# Designing a minibinder against a STAS domain protein from Marinilabilia

Target sequence: MTNTVLKYEIIEEPGLIVRYLKGQIDLTSLFSLMLKSVEDKRYSKNFGVLYDIRDAEFVVQKESIEDFLGKVRGNSDIVARKRVAFLTMNPNQVVFSSLLNRLAVTGLFSLHTFSTLPSALSFLNVDSSFFQEVENTLQALKGTDD

Starting binder, 74 residues: DFLELLDSFDQFLDDLFKEIFINDDDDDDEKEELFFEFLYVYGQFKFYFKNGLLDDEMIKIYAEKFNEFKKKYQ

A model of the two together, with the target as the first chain:
């Protein structure tokens, strides 16, 4: 059994919120991470969001969906229109990203899942000169909880 | 055509989500179960589509599953 990890980092240049999820993820802990990241002093509503969920397993109960919707609707920074990219490597993770997109009520009409970091970052309009820094950030997030 | 099928799945999922969780709840446990069943099938289809793993037989199977879900939902 792997430990559950929900961590984030903000890279002000190029303006990117990086969220790393590992292990069994529920909506309560996910909301807490989302809230922390938008309350961070470095946060800007113009930043894109990268989720790395390749190490995550999604567990959702029906009752938690309504609670999550109520919490998200009350936070304009969480529901603000953003470009959001999900790094995925299996079908369950695409199911999770699809549900999350609808739960976040972001106004997104399309789900943006990617199998590689460069493709996700290109979608987020991150210049290729920053690709290594984002990779280093993800490795640091993964390494802090090994 | 693949994109049209994906758009049809996406629209149906949005309509079902809104009906169950946004507009009206408590009166249809079958619709909630249908939502999660469809979400699972949708995620599988989308994953295989984006990774170039769909063949003609799989597309036919997913199209049939989609039609079955639409009949149950009405």
């Amino acid at each position: 059994m792997t430990n559950t990890v929900l961590k984030y980092e903000i890279i002000e240049e190029p303006g990117l919120i990086v969220r790393y999820l590992k292990g069994q993820i529920d909506l309560t802990s996910l909301f807490s991470l989302m809230l922390k990241s938008v309350e961070d002093k470095r946060y800007s509503k113009n930043f894109g969001v990268l989720y790395d969920i390749r190490d995550a397993e999604f567990v959702v109960q029906k009752e938690s969906i309504e609670d999550f919707l109520g919490k998200v609707r009350g936070n304009s920074d969480i529901v603000a229109r953003k470009r959001v990219a999900f790094l995925t490597m299996n079908p369950n993770q695409v199911v999770f990203s699809s549900l999350l997109n609808r739960l976040a009520v972001t106004g997104l009409f399309s789900l943006h899942t990617f199998s590689t970091l460069p493709s996700a970052l290109s979608f987020l309009n991150v210049d290729s000169s920053f690709f290594q820094e984002v990779e280093n950030t993800l490795q640091a997030l993964k390494g802090t909880d090994d | 055509d693949f994109l049209e099928l994906l758009d049809s799945f996406d629209q149906f999922l949005d309509d079902l989500f809104k009906e169950i969780f946004i507009n009206d709840d408590d009166d249809d446990d079958e619709k909630e179960e249908l939502f999660f069943e469809f979400l699972y099938v949708y995620g599988q289809f989308k994953f295989y589509f984006k990774n170039g793993l769909l063949d003609d037989e799989m597309i036919k199977i997913y199209a049939e599953k989609f039609n079955e879900f639409k009949k149950k939902y009405q």

The site on this STAS domain-containing protein lay mainly along two helical stretches, one carrying Lys62, Ile65, Glu66 and Leu69, the other Pro91, Val94, Val95, Ser98, Leu99, Arg102 and Leu103. Target Met89, Asn90, Leu111, Thr113 and Ser115 lay at its edge.

The starting binder used its first two helices. From the first, Asp10, Leu13 and Asp14 met target Arg102, while Phe17 and Phe21 covered nonpolar surface. The second ran across the site from target Lys62 to Ser115. All structures and binding outcomes here were computed, not measured, and may be mistaken.

## p.Tyr42Pro and p.Gln44Met

With p.Tyr42Pro and p.Gln44Met, the design scored below the starting binder. Binder Tyr42 had rested on target Ser98, and Gln44 on target Pro91, but the new complex could not be modelled reliably. Proline lacks the backbone NH that a helix needs and may have distorted the second helix, although neither change was tested alone. Both were dropped.

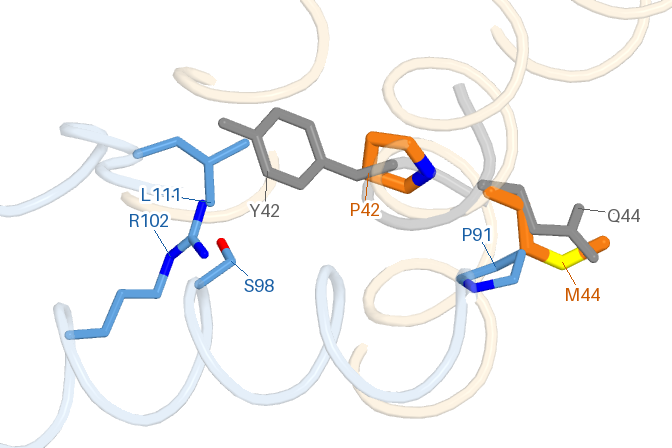
Binder p.Tyr42Pro and p.Gln44Met near target Pro91, Ser98, Arg102 and Leu111, with old side chains in gray, new ones in orange and target residues in blue. Each close-up shows one of several predicted models, with close polar atoms joined by dashes; the discussion ignores those that don't recur across predictions.

## p.Asp14Ser and p.Lys46Met

Combining p.Asp14Ser and p.Lys46Met gave a better predicted binder. Binder position 14 gave up its salt bridge to target Arg102 and now only grazed it. At position 46, lysine had just brushed target Val94, whereas methionine lay against target Leu111. An uncharged, flexible chain plausibly suited that nonpolar patch, but the credit belonged to the pair. Both were carried forward.

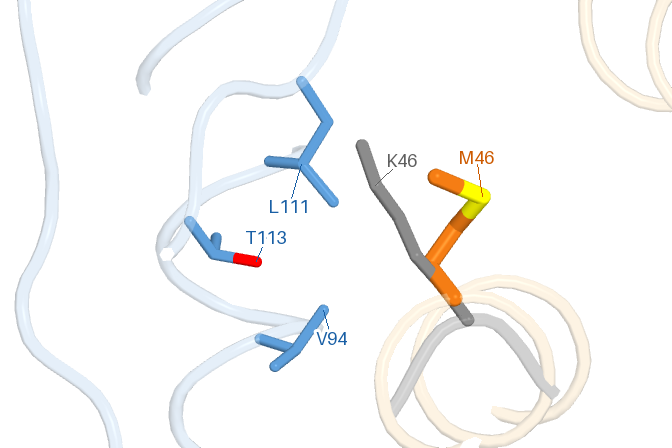
Binder p.Lys46Met with target Val94, Leu111 and Thr113.

## p.Asp10Arg and p.Asp26Tyr

Predicted affinity was far lower with p.Asp10Arg and p.Asp26Tyr than for the best design so far. Binder Asp10 had been in only light contact with target Arg102 in that model, and loop residue Asp26 had no lasting partner. No dependable pose emerged. Placing one arginine beside another could have caused repulsion, though the loop change may also have contributed.

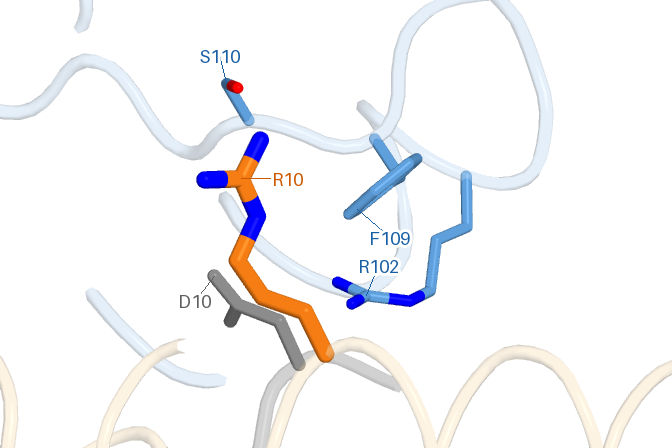
Binder p.Asp10Arg, overlaid on the earlier pose, with target Arg102, Phe109 and Ser110.

## p.Phe45Gly

The single change p.Phe45Gly scored above the best design so far and was kept. Neither residue at this second-helix position touched the target consistently, but binder Gln44 gained packing on target Pro91, and Met46 on target Val94. Glycine usually destabilizes helices; here, removing the ring may have let its neighbors settle closer.

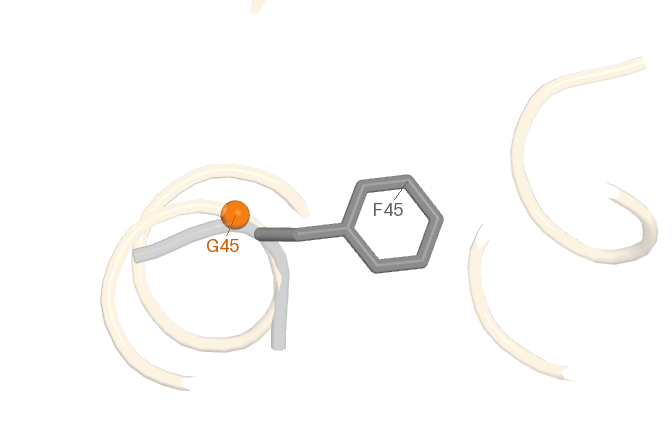
Binder p.Phe45Gly, with no target residue near enough to be drawn.

## p.Phe17Met, p.Lys18Leu and p.Leu39Asp

Together, p.Phe17Met, p.Lys18Leu and p.Leu39Asp made a much poorer predicted binder. Binder Phe17 had covered target Leu69, Arg102 and Leu103, and Leu39 had covered target Val95 and Leu99; Lys18 had no regular contact. The variant could not be placed with confidence. Losing the ring and putting a carboxylate against nonpolar surface were both plausible causes.

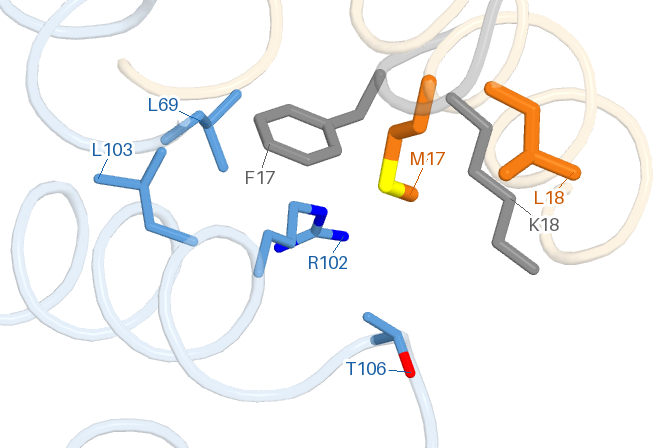
Binder p.Phe17Met and p.Lys18Leu, overlaid on the earlier pose, with target Leu69, Arg102, Leu103 and Thr106.

## p.Asp24Lys and p.Gln44Thr

The pair p.Asp24Lys and p.Gln44Thr had higher predicted affinity and became part of the best design so far. Binder position 24 stayed clear of the target, and Thr44 sat against target Pro91 as glutamine had. The contacts did not explain the gain, though lysine might have eased repulsion within the binder's aspartate-rich loop.

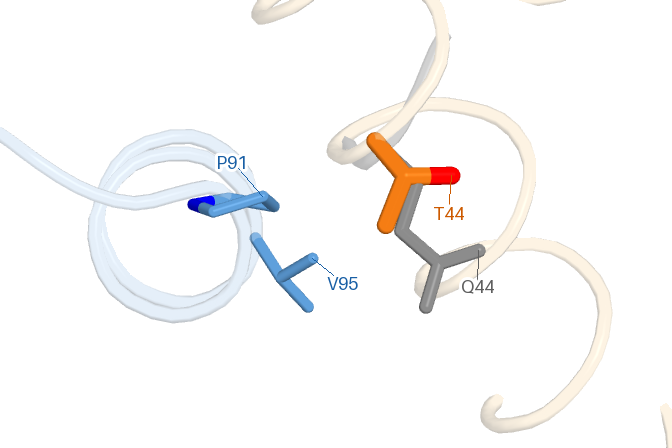
Binder p.Gln44Thr with target Pro91 and Val95.

## p.Asp10Leu

On its own, p.Asp10Leu scored far below the best design so far. In that design, binder Asp10 held target Arg102 through a salt bridge and a backbone hydrogen bond; with leucine, no reliable pose was found. Leucine is similar in size but cannot pair with a positive charge. This result, like the earlier one with arginine, suggested that the acidic group mattered.

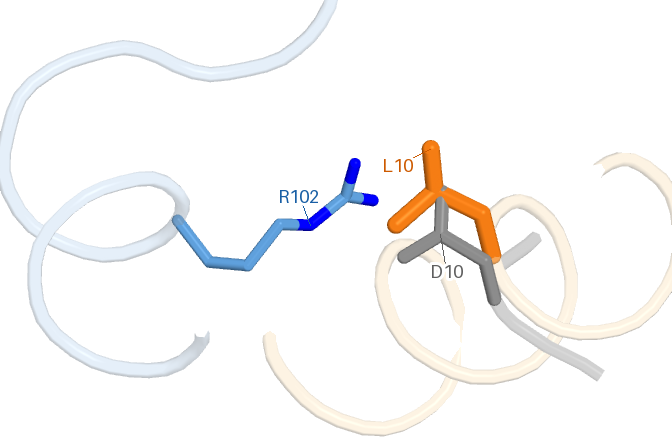
Binder p.Asp10Leu with target Arg102.

## p.Phe47Tyr

Introducing p.Phe47Tyr left predicted affinity about the same. The binder's ring still lay across target Met89, Asn90, Pro91 and Val94, and the tyrosine added a hydrogen bond to the Met89 backbone. That bond may only have repaid the cost of drawing a hydroxyl out of water. The change was not adopted from this design.

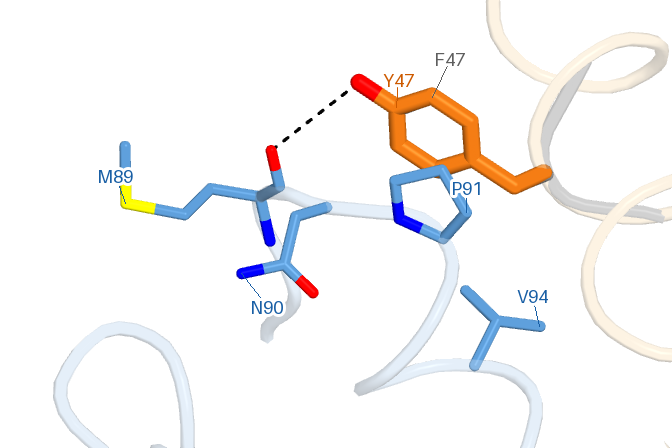
Binder p.Phe47Tyr with target Met89, Asn90, Pro91 and Val94.

## p.Glu32Thr, p.Phe47Tyr and p.Phe49Tyr

A design with p.Glu32Thr, p.Phe47Tyr and p.Phe49Tyr was a better predicted binder, and all three were retained. Binder Glu32 had packed against target Lys62; threonine did so too and added a hydrogen bond. Binder Phe21 gained contact with target Lys62 and Glu66. Tyr47 again bonded to the target's Met89 backbone, while binder position 49 remained off the interface. Since p.Phe47Tyr had been neutral alone, the closer fit around Lys62 was a likely, though unproven, source of the gain.

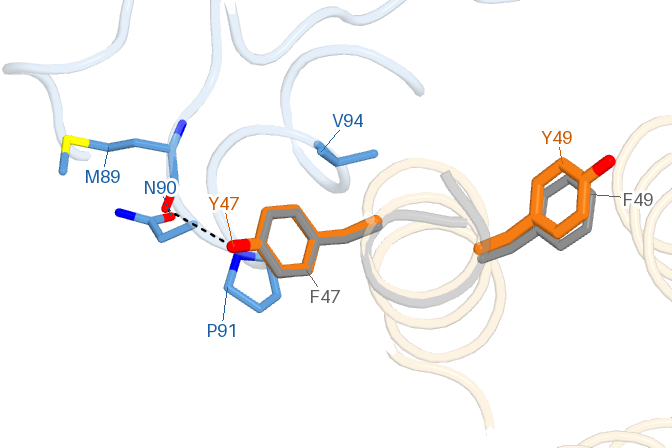
Binder p.Phe47Tyr and p.Phe49Tyr with target Met89, Asn90, Pro91 and Val94.

## p.Leu39Lys

With p.Leu39Lys alone, predicted affinity was much lower. Binder Leu39 had nestled against target Val95, Ser98 and Leu99, and the lysine variant yielded no trustworthy pose. This largely nonpolar patch probably could not compensate for a buried charge, which also fitted the earlier result with aspartate.

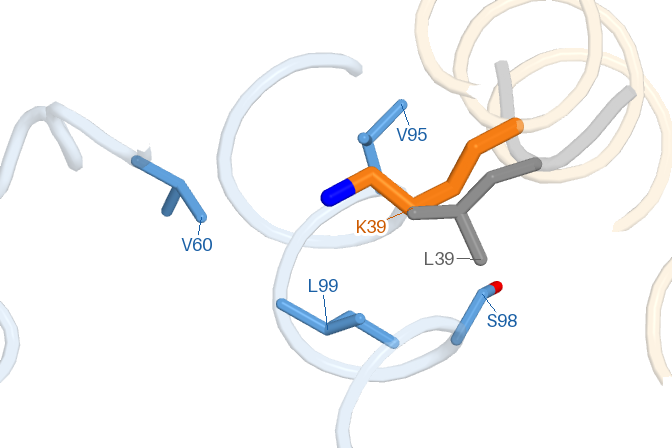
Binder p.Leu39Lys with target Val60, Val95, Ser98 and Leu99.

## p.Leu13Trp, p.Leu39Phe and p.Tyr47Asn

The combination of p.Leu13Trp, p.Leu39Phe and p.Tyr47Asn scored well below the best design so far. Three binder contacts were altered at once: Leu13 on target Arg102, Leu39 on the patch around target Leu99, and Tyr47 on the surface around target Pro91. The resulting pose was too uncertain to read. The larger side chains may have crowded the interface, and asparagine may have been too small to replace the ring.

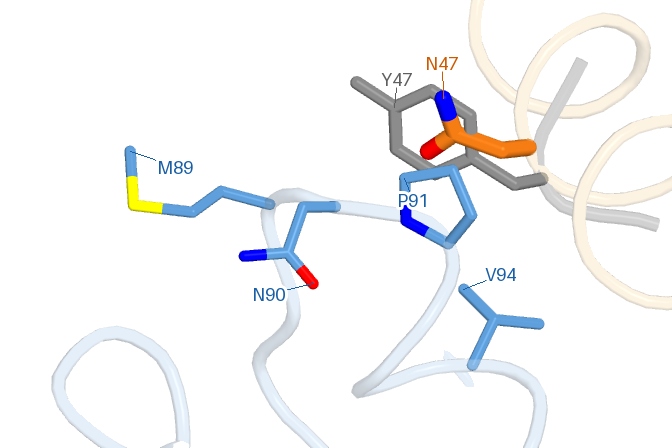
Binder p.Tyr47Asn with target Met89, Asn90, Pro91 and Val94.

## p.Leu39Phe, p.Thr44Ser and p.Lys50Glu

Making p.Leu39Phe, p.Thr44Ser and p.Lys50Glu produced a far poorer predicted binder. Binder Phe39 kept target Ser98 and Leu99 but exchanged Val95 for Arg102, and Ser44 only skimmed target Pro91 and Val95. Binder Asp10 lost its backbone hydrogen bond to target Arg102, and Phe21 slipped off target Glu66 and Leu69.

New hydrogen bonds, from binder Glu50 to target Thr113 (which lysine had hardly reached) and from binder Ser14 to target Arg102, did not compensate. The bulkier ring may have displaced the first helix, but its effect was not isolated.

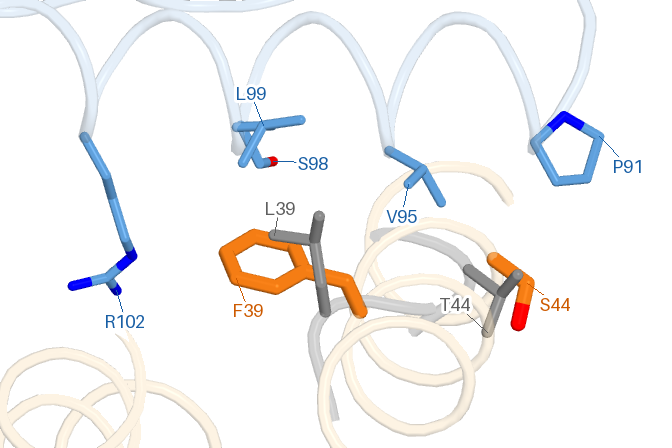
Binder p.Leu39Phe and p.Thr44Ser with target Pro91, Val95, Ser98, Leu99 and Arg102.

## p.Gly43Ile

For p.Gly43Ile, predicted affinity was far lower than for the best design so far. Binder Gly43 had only lightly touched target Pro91, Val94 and Val95, yet with isoleucine the binder could not be confidently positioned. The helix probably passed too close to the target to admit a branched side chain. A position with little contact could therefore still matter by leaving room.

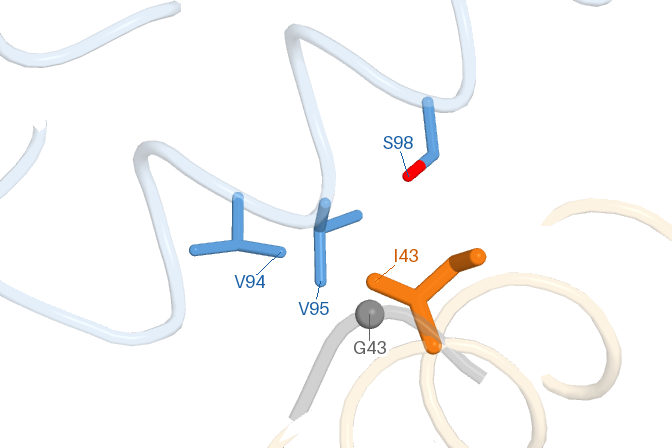
Binder p.Gly43Ile with target Val94, Val95 and Ser98.

## p.Asp29Tyr, p.Leu39Ile and p.Met46Val

The design carrying p.Asp29Tyr, p.Leu39Ile and p.Met46Val scored below the best design so far. Binder Ile39 met the same target residues as leucine, and Val46 kept target Val94 while adding Leu111. However, binder position 29 lost its faint contact with target Lys62, Thr32 lost its hydrogen bond to that lysine, and Tyr48 left target Pro91. Isoleucine and valine branch close to the backbone and may have shifted the helix; removing an acid near Lys62 could also have hurt.

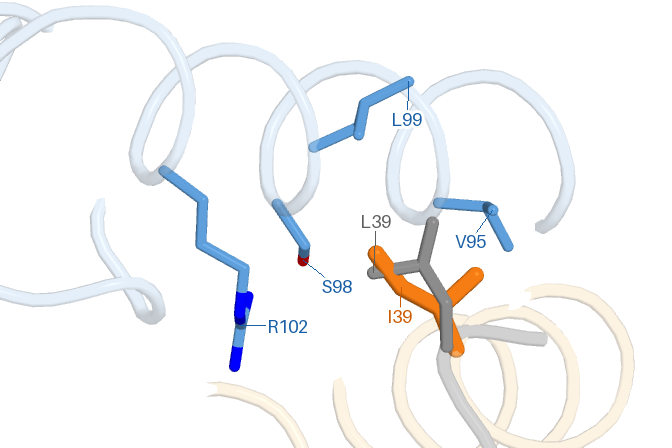
Binder p.Leu39Ile with target Val95, Ser98, Leu99 and Arg102.

## p.Asp26Glu and p.Glu68Asp

With p.Asp26Glu and p.Glu68Asp, the design scored about level with the best design so far and was not kept. Both changes preserved charge, in the binder's loop and third helix respectively, and neither position engaged the target before or after. Binder Lys50 gained a hydrogen bond to the backbone of target Thr113, without evident benefit.

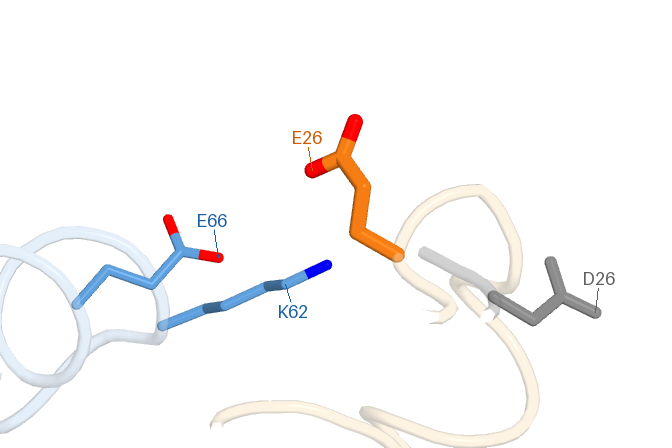
Binder p.Asp26Glu with target Lys62 and Glu66, the old binder overlaid on the new pose.

## p.Phe21Ser, p.Asp27Glu and p.Tyr40His

A much poorer predicted binder resulted from p.Phe21Ser, p.Asp27Glu and p.Tyr40His. Binder Phe21 had spanned target Lys62, Ile65, Glu66 and Leu69. Binder Asp27 had formed a salt bridge with Lys62 while lying near the like-charged Glu66, and Tyr40 had grazed target Asn92 and Val95. The variant had no convincing pose. Replacing a broad ring with a small polar group seemed the likeliest cause, although the three effects could not be separated.

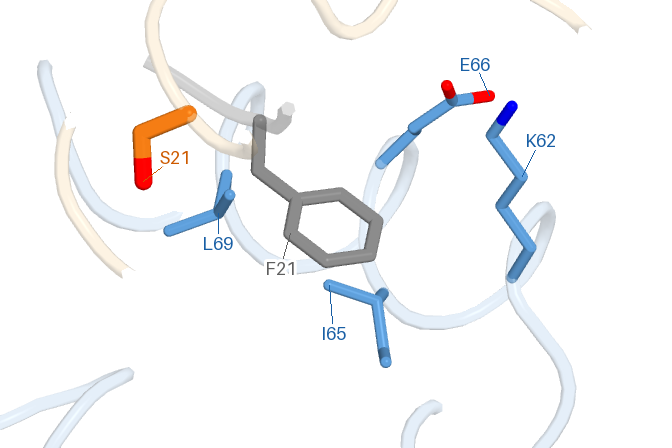
Binder p.Phe21Ser, overlaid on the earlier pose, with target Lys62, Ile65, Glu66 and Leu69.

## p.Phe38Ala, p.Tyr40Lys and p.Ile59Met

Predicted affinity was essentially unchanged by p.Phe38Ala, p.Tyr40Lys and p.Ile59Met, and none was carried forward. Binder positions 38 and 59 made no sustained target contact in either form. Binder Lys40 still brushed target Val95 but no longer Asn92, and Asn51 gained a hydrogen bond to target Ser115. Position 40 apparently did not require a ring.

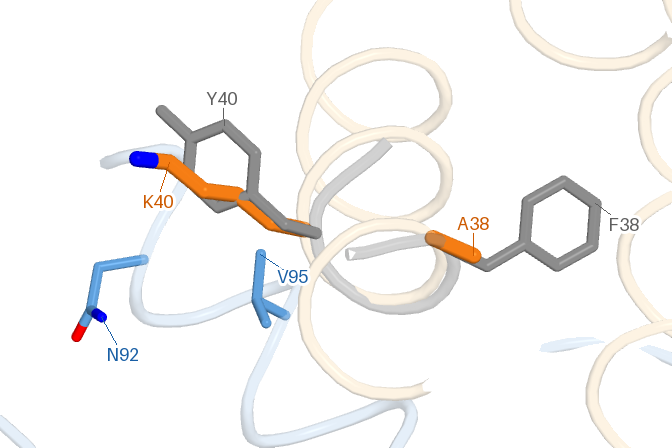
Binder p.Tyr40Lys and p.Phe38Ala with target Asn92 and Val95.

## p.Tyr40Glu and p.Gly45Ile

Pairing p.Tyr40Glu with p.Gly45Ile gave lower predicted affinity. Binder Glu40 retained only a slight touch on target Val95, and position 45 still had no steady partner. Binder Met46 moved from target Val94 to Leu111, and Tyr48 lost target Pro91. Restoring bulk at position 45 may have undone the packing gained with glycine, though the glutamate could also have been responsible.

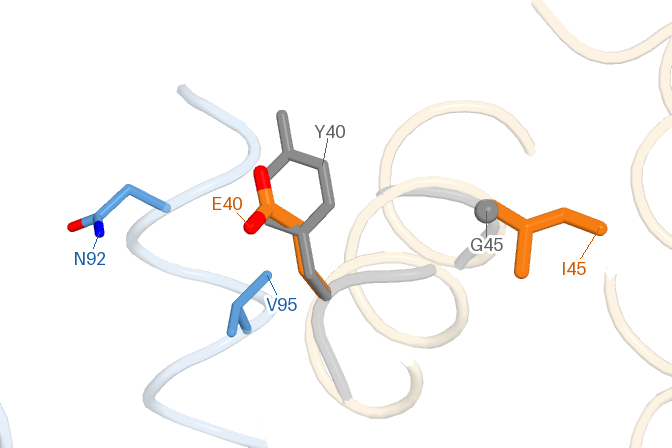
Binder p.Tyr40Glu and p.Gly45Ile with target Asn92 and Val95.

## p.Tyr40Glu and p.Phe69Tyr

With p.Tyr40Glu and p.Phe69Tyr, the design was a poorer predicted binder than the best design so far. Binder position 69, in the third helix, stayed away from the target. Binder Glu40 again only grazed target Val95, and Tyr48 again lost target Pro91. Since both glutamate designs shared that loss and lysine had been tolerated, a negative charge at position 40 was the common suspect.

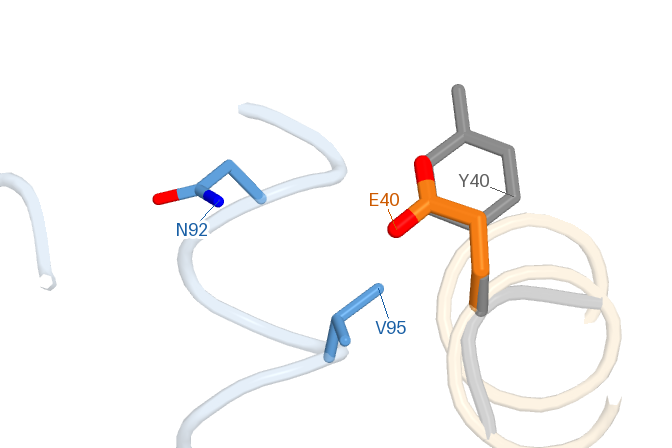
Binder p.Tyr40Glu with target Asn92 and Val95.

## The resulting design

The best design overall carried p.Asp14Ser, p.Asp24Lys, p.Glu32Thr, p.Gln44Thr, p.Phe45Gly, p.Lys46Met, p.Phe47Tyr and p.Phe49Tyr. It scored far above the starting binder, and its interface was predicted with confidence.

Final sequence: DFLELLDSFDQFLSDLFKEIFINKDDDDDEKTELFFEFLYVYGTGMYYYKNGLLDDEMIKIYAEKFNEFKKKYQ

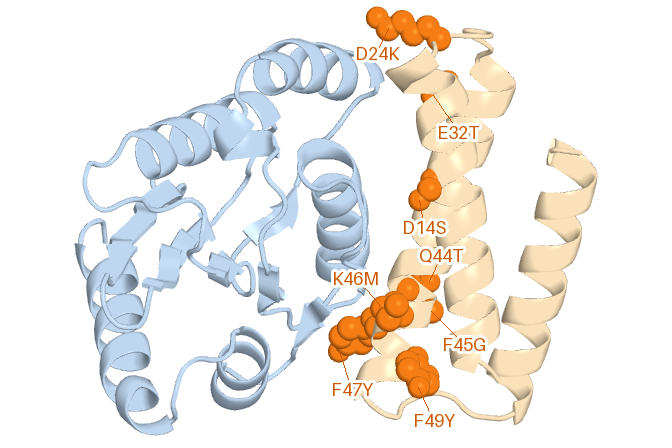
The final complex, with the target in pale blue, the binder in pale orange and side chains differing from the start as orange spheres.

## What this target wants from a binder

The predictions favored a nonpolar center with polar partners at its edges. Binder Leu39 suited target Val95, Ser98 and Leu99, flanked by Phe35, Phe36 and Tyr42. Binder Phe17 and Phe21 provided broad rings over the surface around target Leu69. Near target Pro91 and Val94, the preferred arrangement was binder Thr44, Met46, Tyr48 and either phenylalanine or tyrosine at 47, with glycine leaving room at 43 and 45.

At the edges, the models favored an acid at binder position 10 for target Arg102, supported by Leu13, and placed binder Asp27 and Thr32 against target Lys62.

The clearest things to avoid were a charge at binder position 39, bulk at 43 and loss of the acid at 10. Combined changes also cautioned against phenylalanine or isoleucine at 39, removing the rings at 17, 21 or 47, proline at 42 and glutamate at 40. An extra hydrogen bond was not enough to raise predicted affinity, particularly when existing packing was lost.